Client: What are the target and the starting binder?

Consultant: The target is a putative ribonuclease H-like domain-containing protein from Senna tora, possibly just one domain of it: MELEVAEPPECGSLKFNVDGSCWRHNNSISCGGVLRDSDGRWITGFVRRMGKGNSLTAEMWAIYSSLQIAWDNRLKDIIIETDSLLAITLIKDGVDRFHPLKPLVSAICNLADRIGNINFTHSFREGNRVANALASSGHCMDFGLYSLDIPPSSCILLVEDDIRGVLFPRGFAG

The starting design is a 78-residue minibinder: MSLTAEEFERLARERGALSDDDDVLMEYYSSEDDDERYVQLFVRNGDGRELFIFVNVTDMSDEEVVDYLLDDIREFLR

A model of the two together, with the target as the first chain:
């Protein structure tokens, strides 16, 4: 039997799964993320209510927020993982100087360069469920960045499922 | 005269929505292809908290844009 591991980082590497959330009825945007080690153990997480925008801006703020946390905690060698291929493409290829996201993309690239050894990767939605739950929870919070030293109760089962999937894959579901 | 980032900042401070410790960055975006206009606003308060707004203002007057943004800034700074 071959075990399929649910995308842990390399030994000694840290993975930051991030996601943005946008409510279409009022354009509220928030974001969230979870930093975990190679065993899937929770190191820190965040929720951030940003203001208003669209899904792409929420995704970009999620990525930027993870870099801010990494910088503030003196972390290096981090994999930043998102389910937004468009966000990854814009960060890797850049945008022209008149693009509305140019300032945020530039800030992301500059901060990633200052931290050192940042890799941006894509995940499937099932590999990003904790980040999605965190991002969704931010719409009802006061503005600001909230660090989470332990998983909130709303995420505990999702975190346990991710750890279980690393050790004991449940097969392929749709 | 069109509403500039400098004029918006002046108005926001005049109307008491921003203090001297708050930073504001505002930019307009438009495209001839679709005739849509957007405002991007970033606010950082003295405590380091941040507000981001990206909104379509195509059908809004300058005063409507100011009122709209200030409502969100006031909620953010409460």
């Amino acid at each position: 039997m071959e075990l399929e591991v649910a995308e842990p980082p390399e030994c000694g590497s840290l993975k930051f799964n991030v996601d943005g959330s946008c409510w279409r009825h009022n354009n509220s945007i928030s974001c969230g993320g979870v930093l975990r080690d190679s065993d899937g153990r929770w190191i820190t997480g965040f929720v951030r209510r940003m203001g208003k925008g669209n899904s792409l801006t929420a995704e970009m703020w999620a990525i930027y927020s993870s870099l801010q946390i990494a910088w503030d905690n003196r972390l290096k060698d981090i994999i930043i993982e998102t389910d937004s291929l468009l966000a990854i493409t814009l960060i890797k290829d850049g945008v022209d100087r008149f693009h509305p996201l140019k300032p945020l993309v530039s800030a992301i690239c500059n901060l990633a360069d200052r931290i050192g050894n940042i890799n941006f990767t894509h995940s499937f939605r099932e590999g990003n469920r904790v980040a999605n739950a965190l991002a969704s929870s931010g719409h009802c919070m006061d503005f600001g960045l909230y660090s989470l030293d332990i998983p909130p109760s709303s995420c505990i089962l999702l975190v346990e499922d991710d750890i279980r999937g690393v050790l004991f894959p449940r097969g392929f579901a749709g | 005269m069109s509403l500039t980032a400098e004029e918006f900042e002046r108005l926001a401070r005049e109307r008491g929505a921003l203090s001297d410790d708050d930073d504001v960055l505002m930019e307009y975006y438009s495209s001839e292809d679709d005739d849509e206009r957007y405002v991007q606003l970033f606010v950082r308060n003295g405590d380091g908290r941040e507000l981001f707004i990206f909104v379509n203002v195509t059908d809004m007057s300058d005063e409507e844009v100011v009122d709209y943004l200030l409502d969100d800034i006031r909620e953010f700074l409460r």

Client: Where does it sit?

Consultant: Its third strand pairs with the target's backbone at Met50 and Lys52. Around that lie the target's helical Thr57 and Trp61, its charged Arg48 and Arg49, and loops bearing Pro100 and Phe143. All structures and binding changes here are computed, not measured in the lab.

Client: Does the first step, Q40S/L51E, compromise binding relative to the starting baseline?

Consultant: Yes, severely, the prediction says. The binder's Gln40, in strand 2, hydrogen-bonds to the backbone of target Pro100, and its Leu51, in strand 3, rests against target Phe143. The variant has no reliable pose. A charge may suit that aromatic neighbor poorly, but the two substitutions can't be separated.

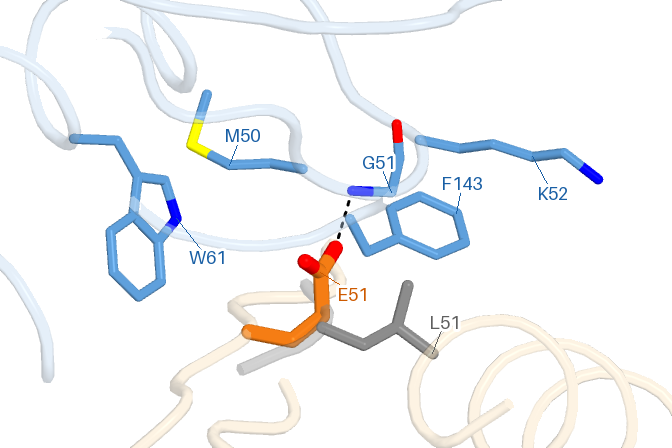
L51E near target Lys52, Trp61 and Phe143, with the old side chain gray, the new one orange and target residues blue. The close-ups each come from a single predicted structure, whose polar contacts are dashed; the text goes by what most predictions agree on, which may be fewer bonds.

Client: Rank R49A/E75L against the baseline: which binds more strongly?

Consultant: The baseline, by a wide predicted margin. The binder's Arg49, in strand 3, only grazes target Phe143, but its Glu75, in helix 2, lies against that ring and forms a salt bridge with the target's own Arg49. Leucine cannot pair with a charge, which may be why no convincing complex emerges.

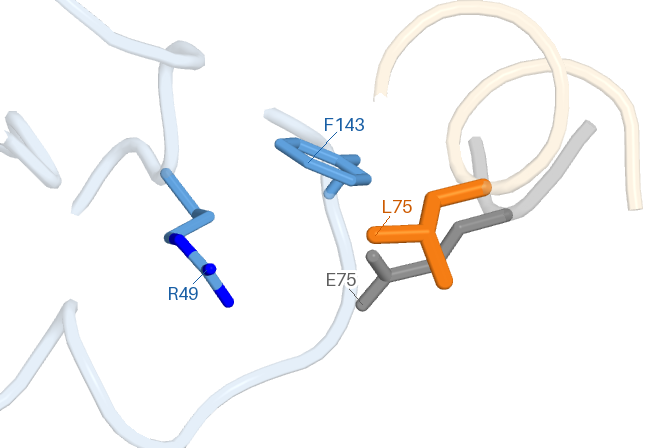
E75L beside target Arg49 and Phe143.

Client: Does the R49M/F52D variant bind less well?

Consultant: Yes, it is expected to bind far less well. Besides changing the peripheral binder Arg49, it removes binder Phe52, which nestles against target Ile29, Met50, Thr57 and Trp61 in the middle of the paired strand. No pose is trustworthy, but burying aspartate in that largely nonpolar patch is probably costly.

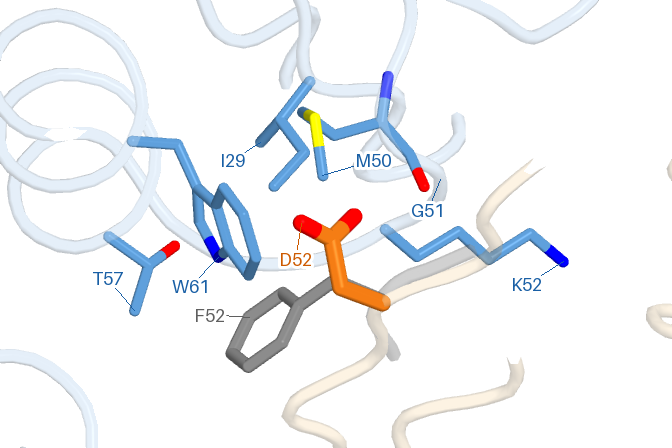
F52D laid onto the earlier pose, among target Ile29, Met50, Thr57 and Trp61.

Client: Is the Q40T variant a weaker or stronger partner?

Consultant: Stronger, the prediction suggests, so it becomes the baseline. Binder Thr40 trades glutamine's hydrogen bond for packing against target Pro100. Elsewhere, binder Phe54 gains contact with target Asn54, while binder Phe52 stops packing against target Met50. A short, branched side chain suits a strand and may fit the proline better.

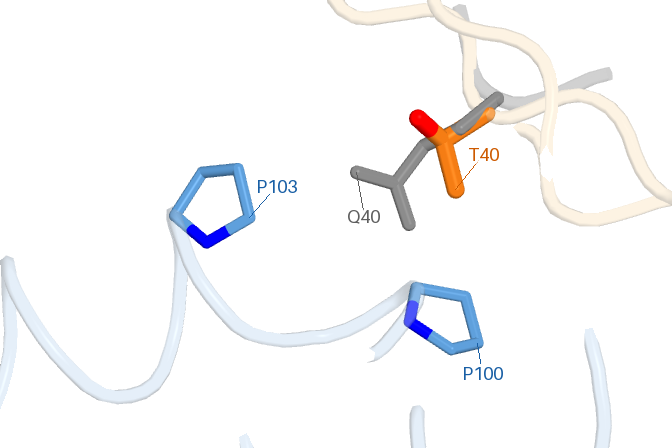
Q40T near target Pro100 and Pro103.

Client: Were the binder to carry E50D/E75I, how would it fare?

Consultant: Likely far worse than the baseline. Binder Glu50, in strand 3, pairs with target Arg48, and binder Glu75 with target Arg49. The variant's placement is uncertain, but aspartate has less reach and isoleucine no charge, so both salt bridges may suffer.

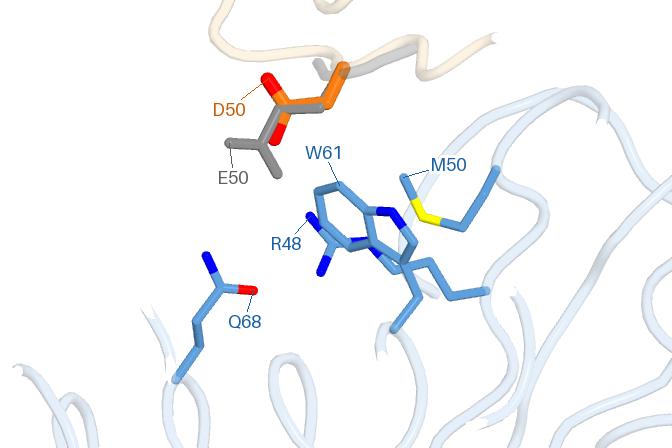
E50D laid onto the earlier pose, near target Arg48, Met50, Trp61 and Gln68.

Client: Does L51W/F52L compromise binding?

Consultant: Yes, heavily, according to the prediction, which finds no dependable pose. Tryptophan may crowd target Phe143 where binder Leu51 fits, and leucine may underfill the space binder Phe52 occupies by target Thr57 and Trp61. Staying hydrophobic is apparently not enough.

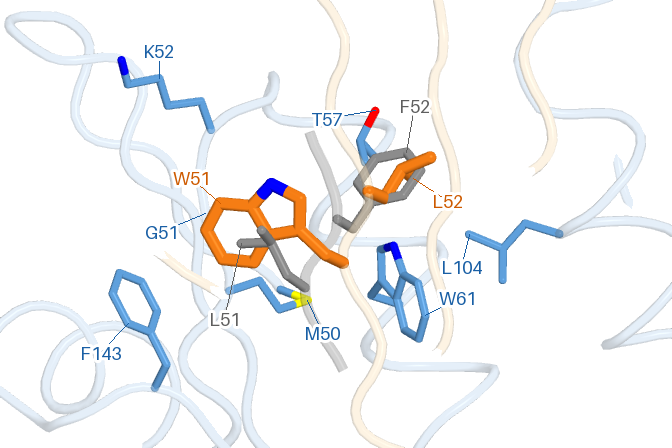
L51W/F52L near target Met50, Thr57, Trp61 and Phe143.

Client: Which binds more strongly, Y29R/F54Y or the baseline?

Consultant: The baseline is predicted to. Binder Tyr29, in strand 1, covers target Phe98, His99 and Pro100, whereas arginine keeps only Pro100. Binder Tyr54, in strand 3, retains the backbone bond to target Lys52 but exchanges contact with Thr57 for Gly53. Thinner coverage of the Pro100 loop could explain the drop.

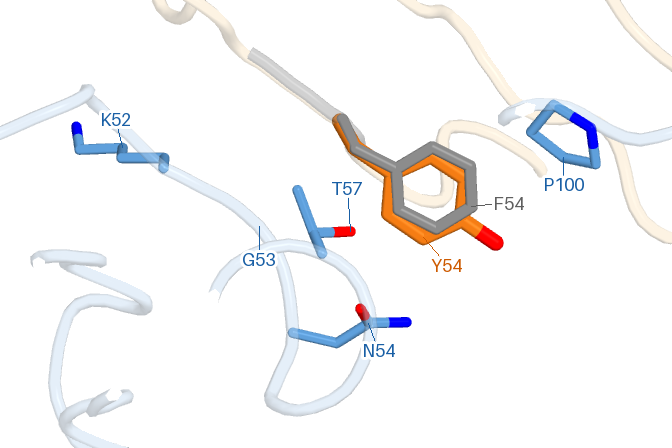
F54Y among target Lys52, Gly53, Asn54, Thr57 and Pro100.

Client: Does the Y29M/R49Q variant bind less well?

Consultant: Yes, much less well in the prediction, with no settled pose. Binder Arg49 only brushes target Phe143, so losing binder Tyr29's ring against the Pro100 loop is the more obvious suspect. Still, every variant replacing binder Arg49 has fared badly, so it may contribute.

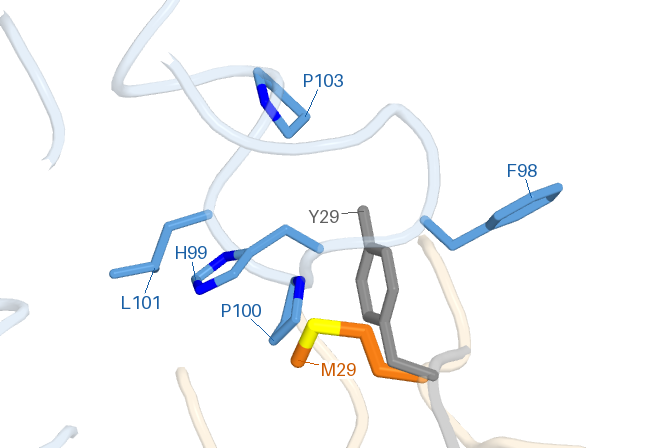
Y29M laid onto the earlier pose, near target Phe98, His99 and Pro100.

Client: Is the Y38I variant a weaker or stronger partner?

Consultant: It is modelled as stronger and is carried forward. In strand 2, binder Tyr38 has no stable target contact, while isoleucine meets target Pro100, taking over from binder Thr40. Binder Phe54 also reaches target Leu101. A compact nonpolar side chain seems to suit the proline ring.

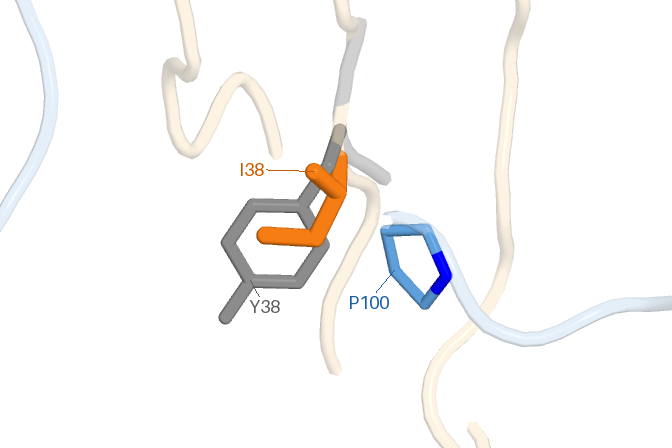
Y38I beside target Pro100.

Client: How would a binder carrying D33Y/F54Y fare?

Consultant: Likely better, making it the new baseline. Binder Asp33, in strand 1, has no lasting contact, but tyrosine lies against target Asp96 and Phe98. Binder Tyr54 keeps phenylalanine's contacts, so Tyr33 is the likelier contributor, though it isn't tested alone. Meanwhile binder Arg49 gains target Gly144, and binder Tyr29 loses target His99 and Pro100.

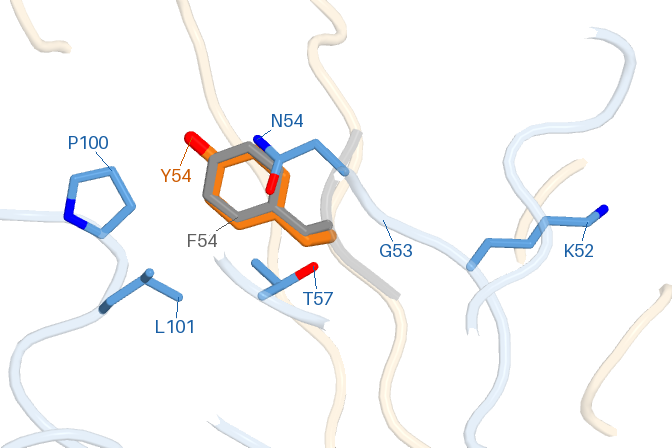
F54Y among target Lys52, Asn54, Thr57, Pro100 and Leu101.

Client: Does Y29R/S31T compromise binding?

Consultant: No, it's a predicted improvement, and both substitutions stay. Binder Tyr29 by now only skims target Arg97, while arginine hydrogen-bonds to the backbone of target Pro100 and touches Pro103. Nearby, binder Thr31 grazes target Phe98 and Pro100 as serine does, and binder Tyr54 loses Pro100.

Y29R is also part of an earlier losing pair. With binder Tyr33 now covering the loop, replacing Tyr29 may cost less, although S31T could also help.

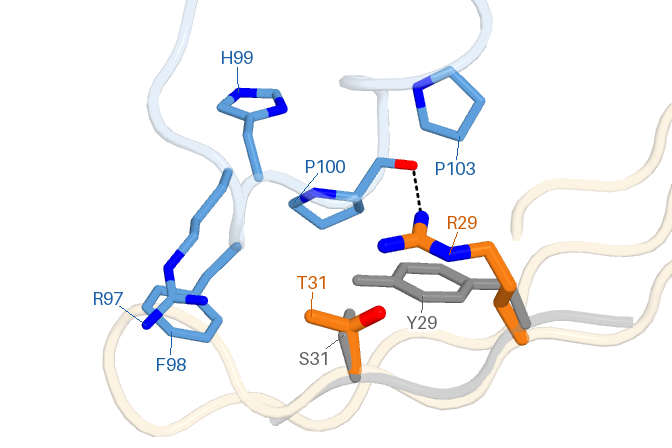
Y29R/S31T along target Arg97, Phe98, His99, Pro100 and Pro103.

Client: Rank I53V against the baseline.

Consultant: They look equivalent in predicted binding, so the baseline stays. Either side chain at this strand 3 position makes only glancing contact with target Lys52. Binder Tyr68 loses a hydrogen bond to target Asn27, and binder Asp71 a salt bridge to target Lys52, without evident cost.

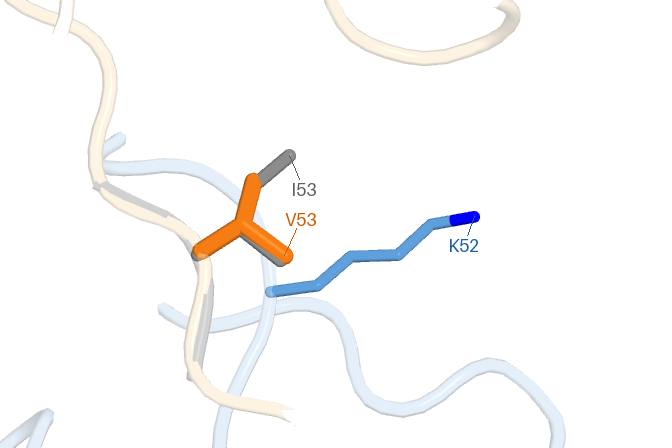
I53V beside target Lys52.

Client: Does the E9K variant bind less well?

Consultant: No, it is expected to bind about as well, and isn't kept. This position in the binder's first helix has no persistent target contact with either charge. Binder Asp72 picks up target Phe143, to no clear benefit.

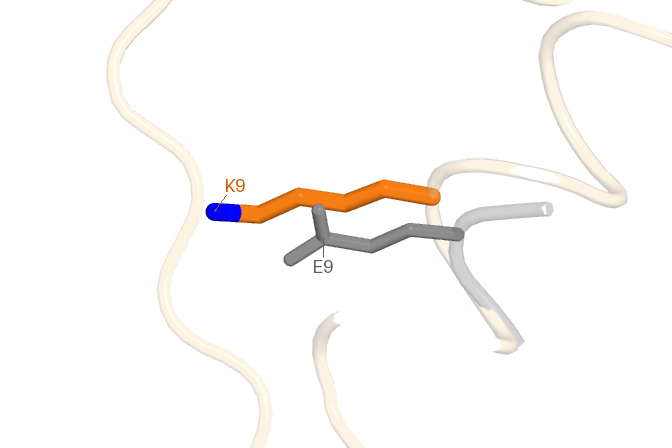
E9K, with no target residue close enough to be drawn.

Client: Is the E32N variant a weaker or stronger partner?

Consultant: Neither, by the prediction, so the baseline stands. Neither glutamate nor asparagine at this strand 1 position engages the target consistently, so the charge probably matters little.

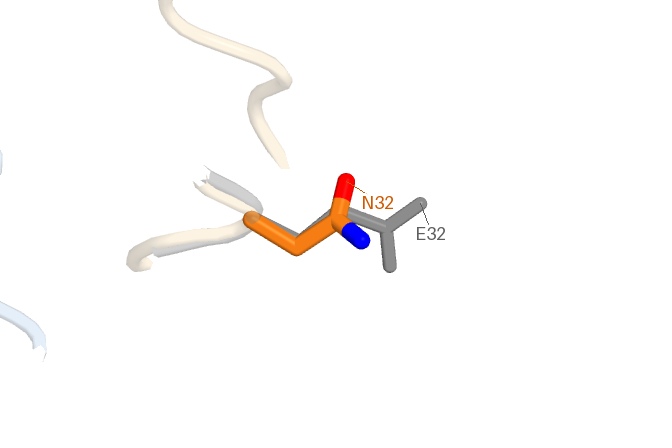
E32N, with no target residue near enough to show.

Client: Were the binder to carry S30V/D59G, how would it fare?

Consultant: Likely on par with the baseline, which is retained. Binder positions 30, in strand 1, and 59, in a loop, make no steady target contact before or after. Binder Glu27, Thr40 and Phe52 gain target Pro103, Pro100 and Leu101 respectively, while binder Tyr33 loses target Asp96 and binder Arg49 loses target Gly144. These shifts may cancel.

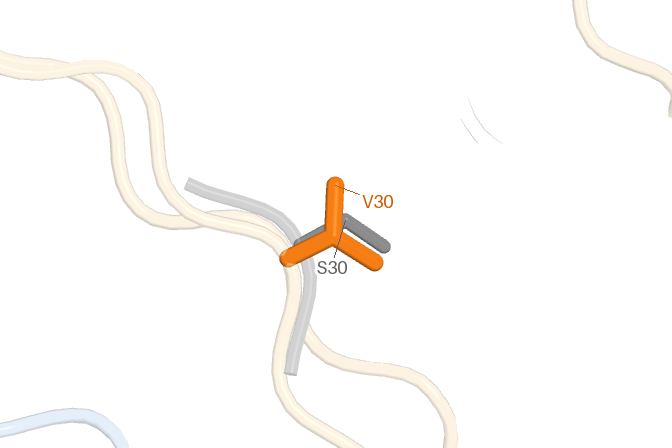
S30V, with no target residue within drawing range.

Client: Which design is best overall?

Consultant: The one carrying Y29R/S31T/D33Y/Y38I/Q40T/F54Y, with a confidently modelled interface and far better predicted binding than the start: MSLTAEEFERLARERGALSDDDDVLMEYRSTEYDDERIVTLFVRNGDGRELFIYVNVTDMSDEEVVDYLLDDIREFLR

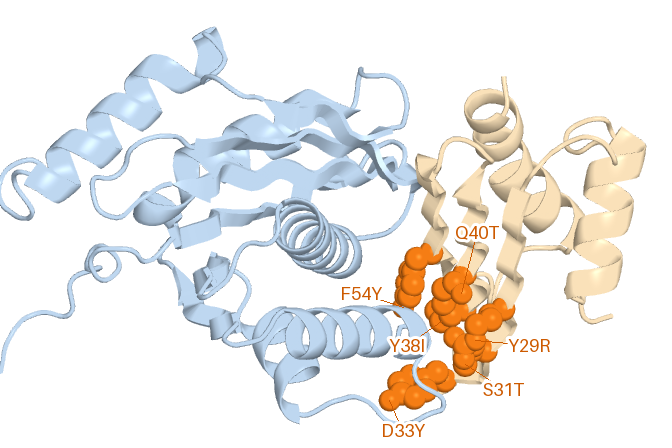
The final complex, with the target pale blue, the binder pale orange and side chains that differ from the start as orange spheres.

Client: So what does this target want from a binder?

Consultant: The predictions favor a strand paired with target Met50 and Lys52, with aromatic binder residues at 52 and 54 and Phe42 against target Trp61. They favor binder Leu51 and Phe76 against target Phe143, and acids facing the target's basic residues: Glu50 for Arg48, Glu75 for Arg49 and Asp72 for Lys52.

The predicted gains cluster around the target's Pro100 loop, with a short branched residue at binder position 40, a compact hydrophobe at 38, an aromatic at 33 and, in that setting, arginine at 29.

They disfavor charging or resizing binder positions 51 and 52, shortening or removing the acids at 50 and 75, replacing binder Arg49, and removing Tyr29 while it still covers the loop, though all these warnings come from paired substitutions.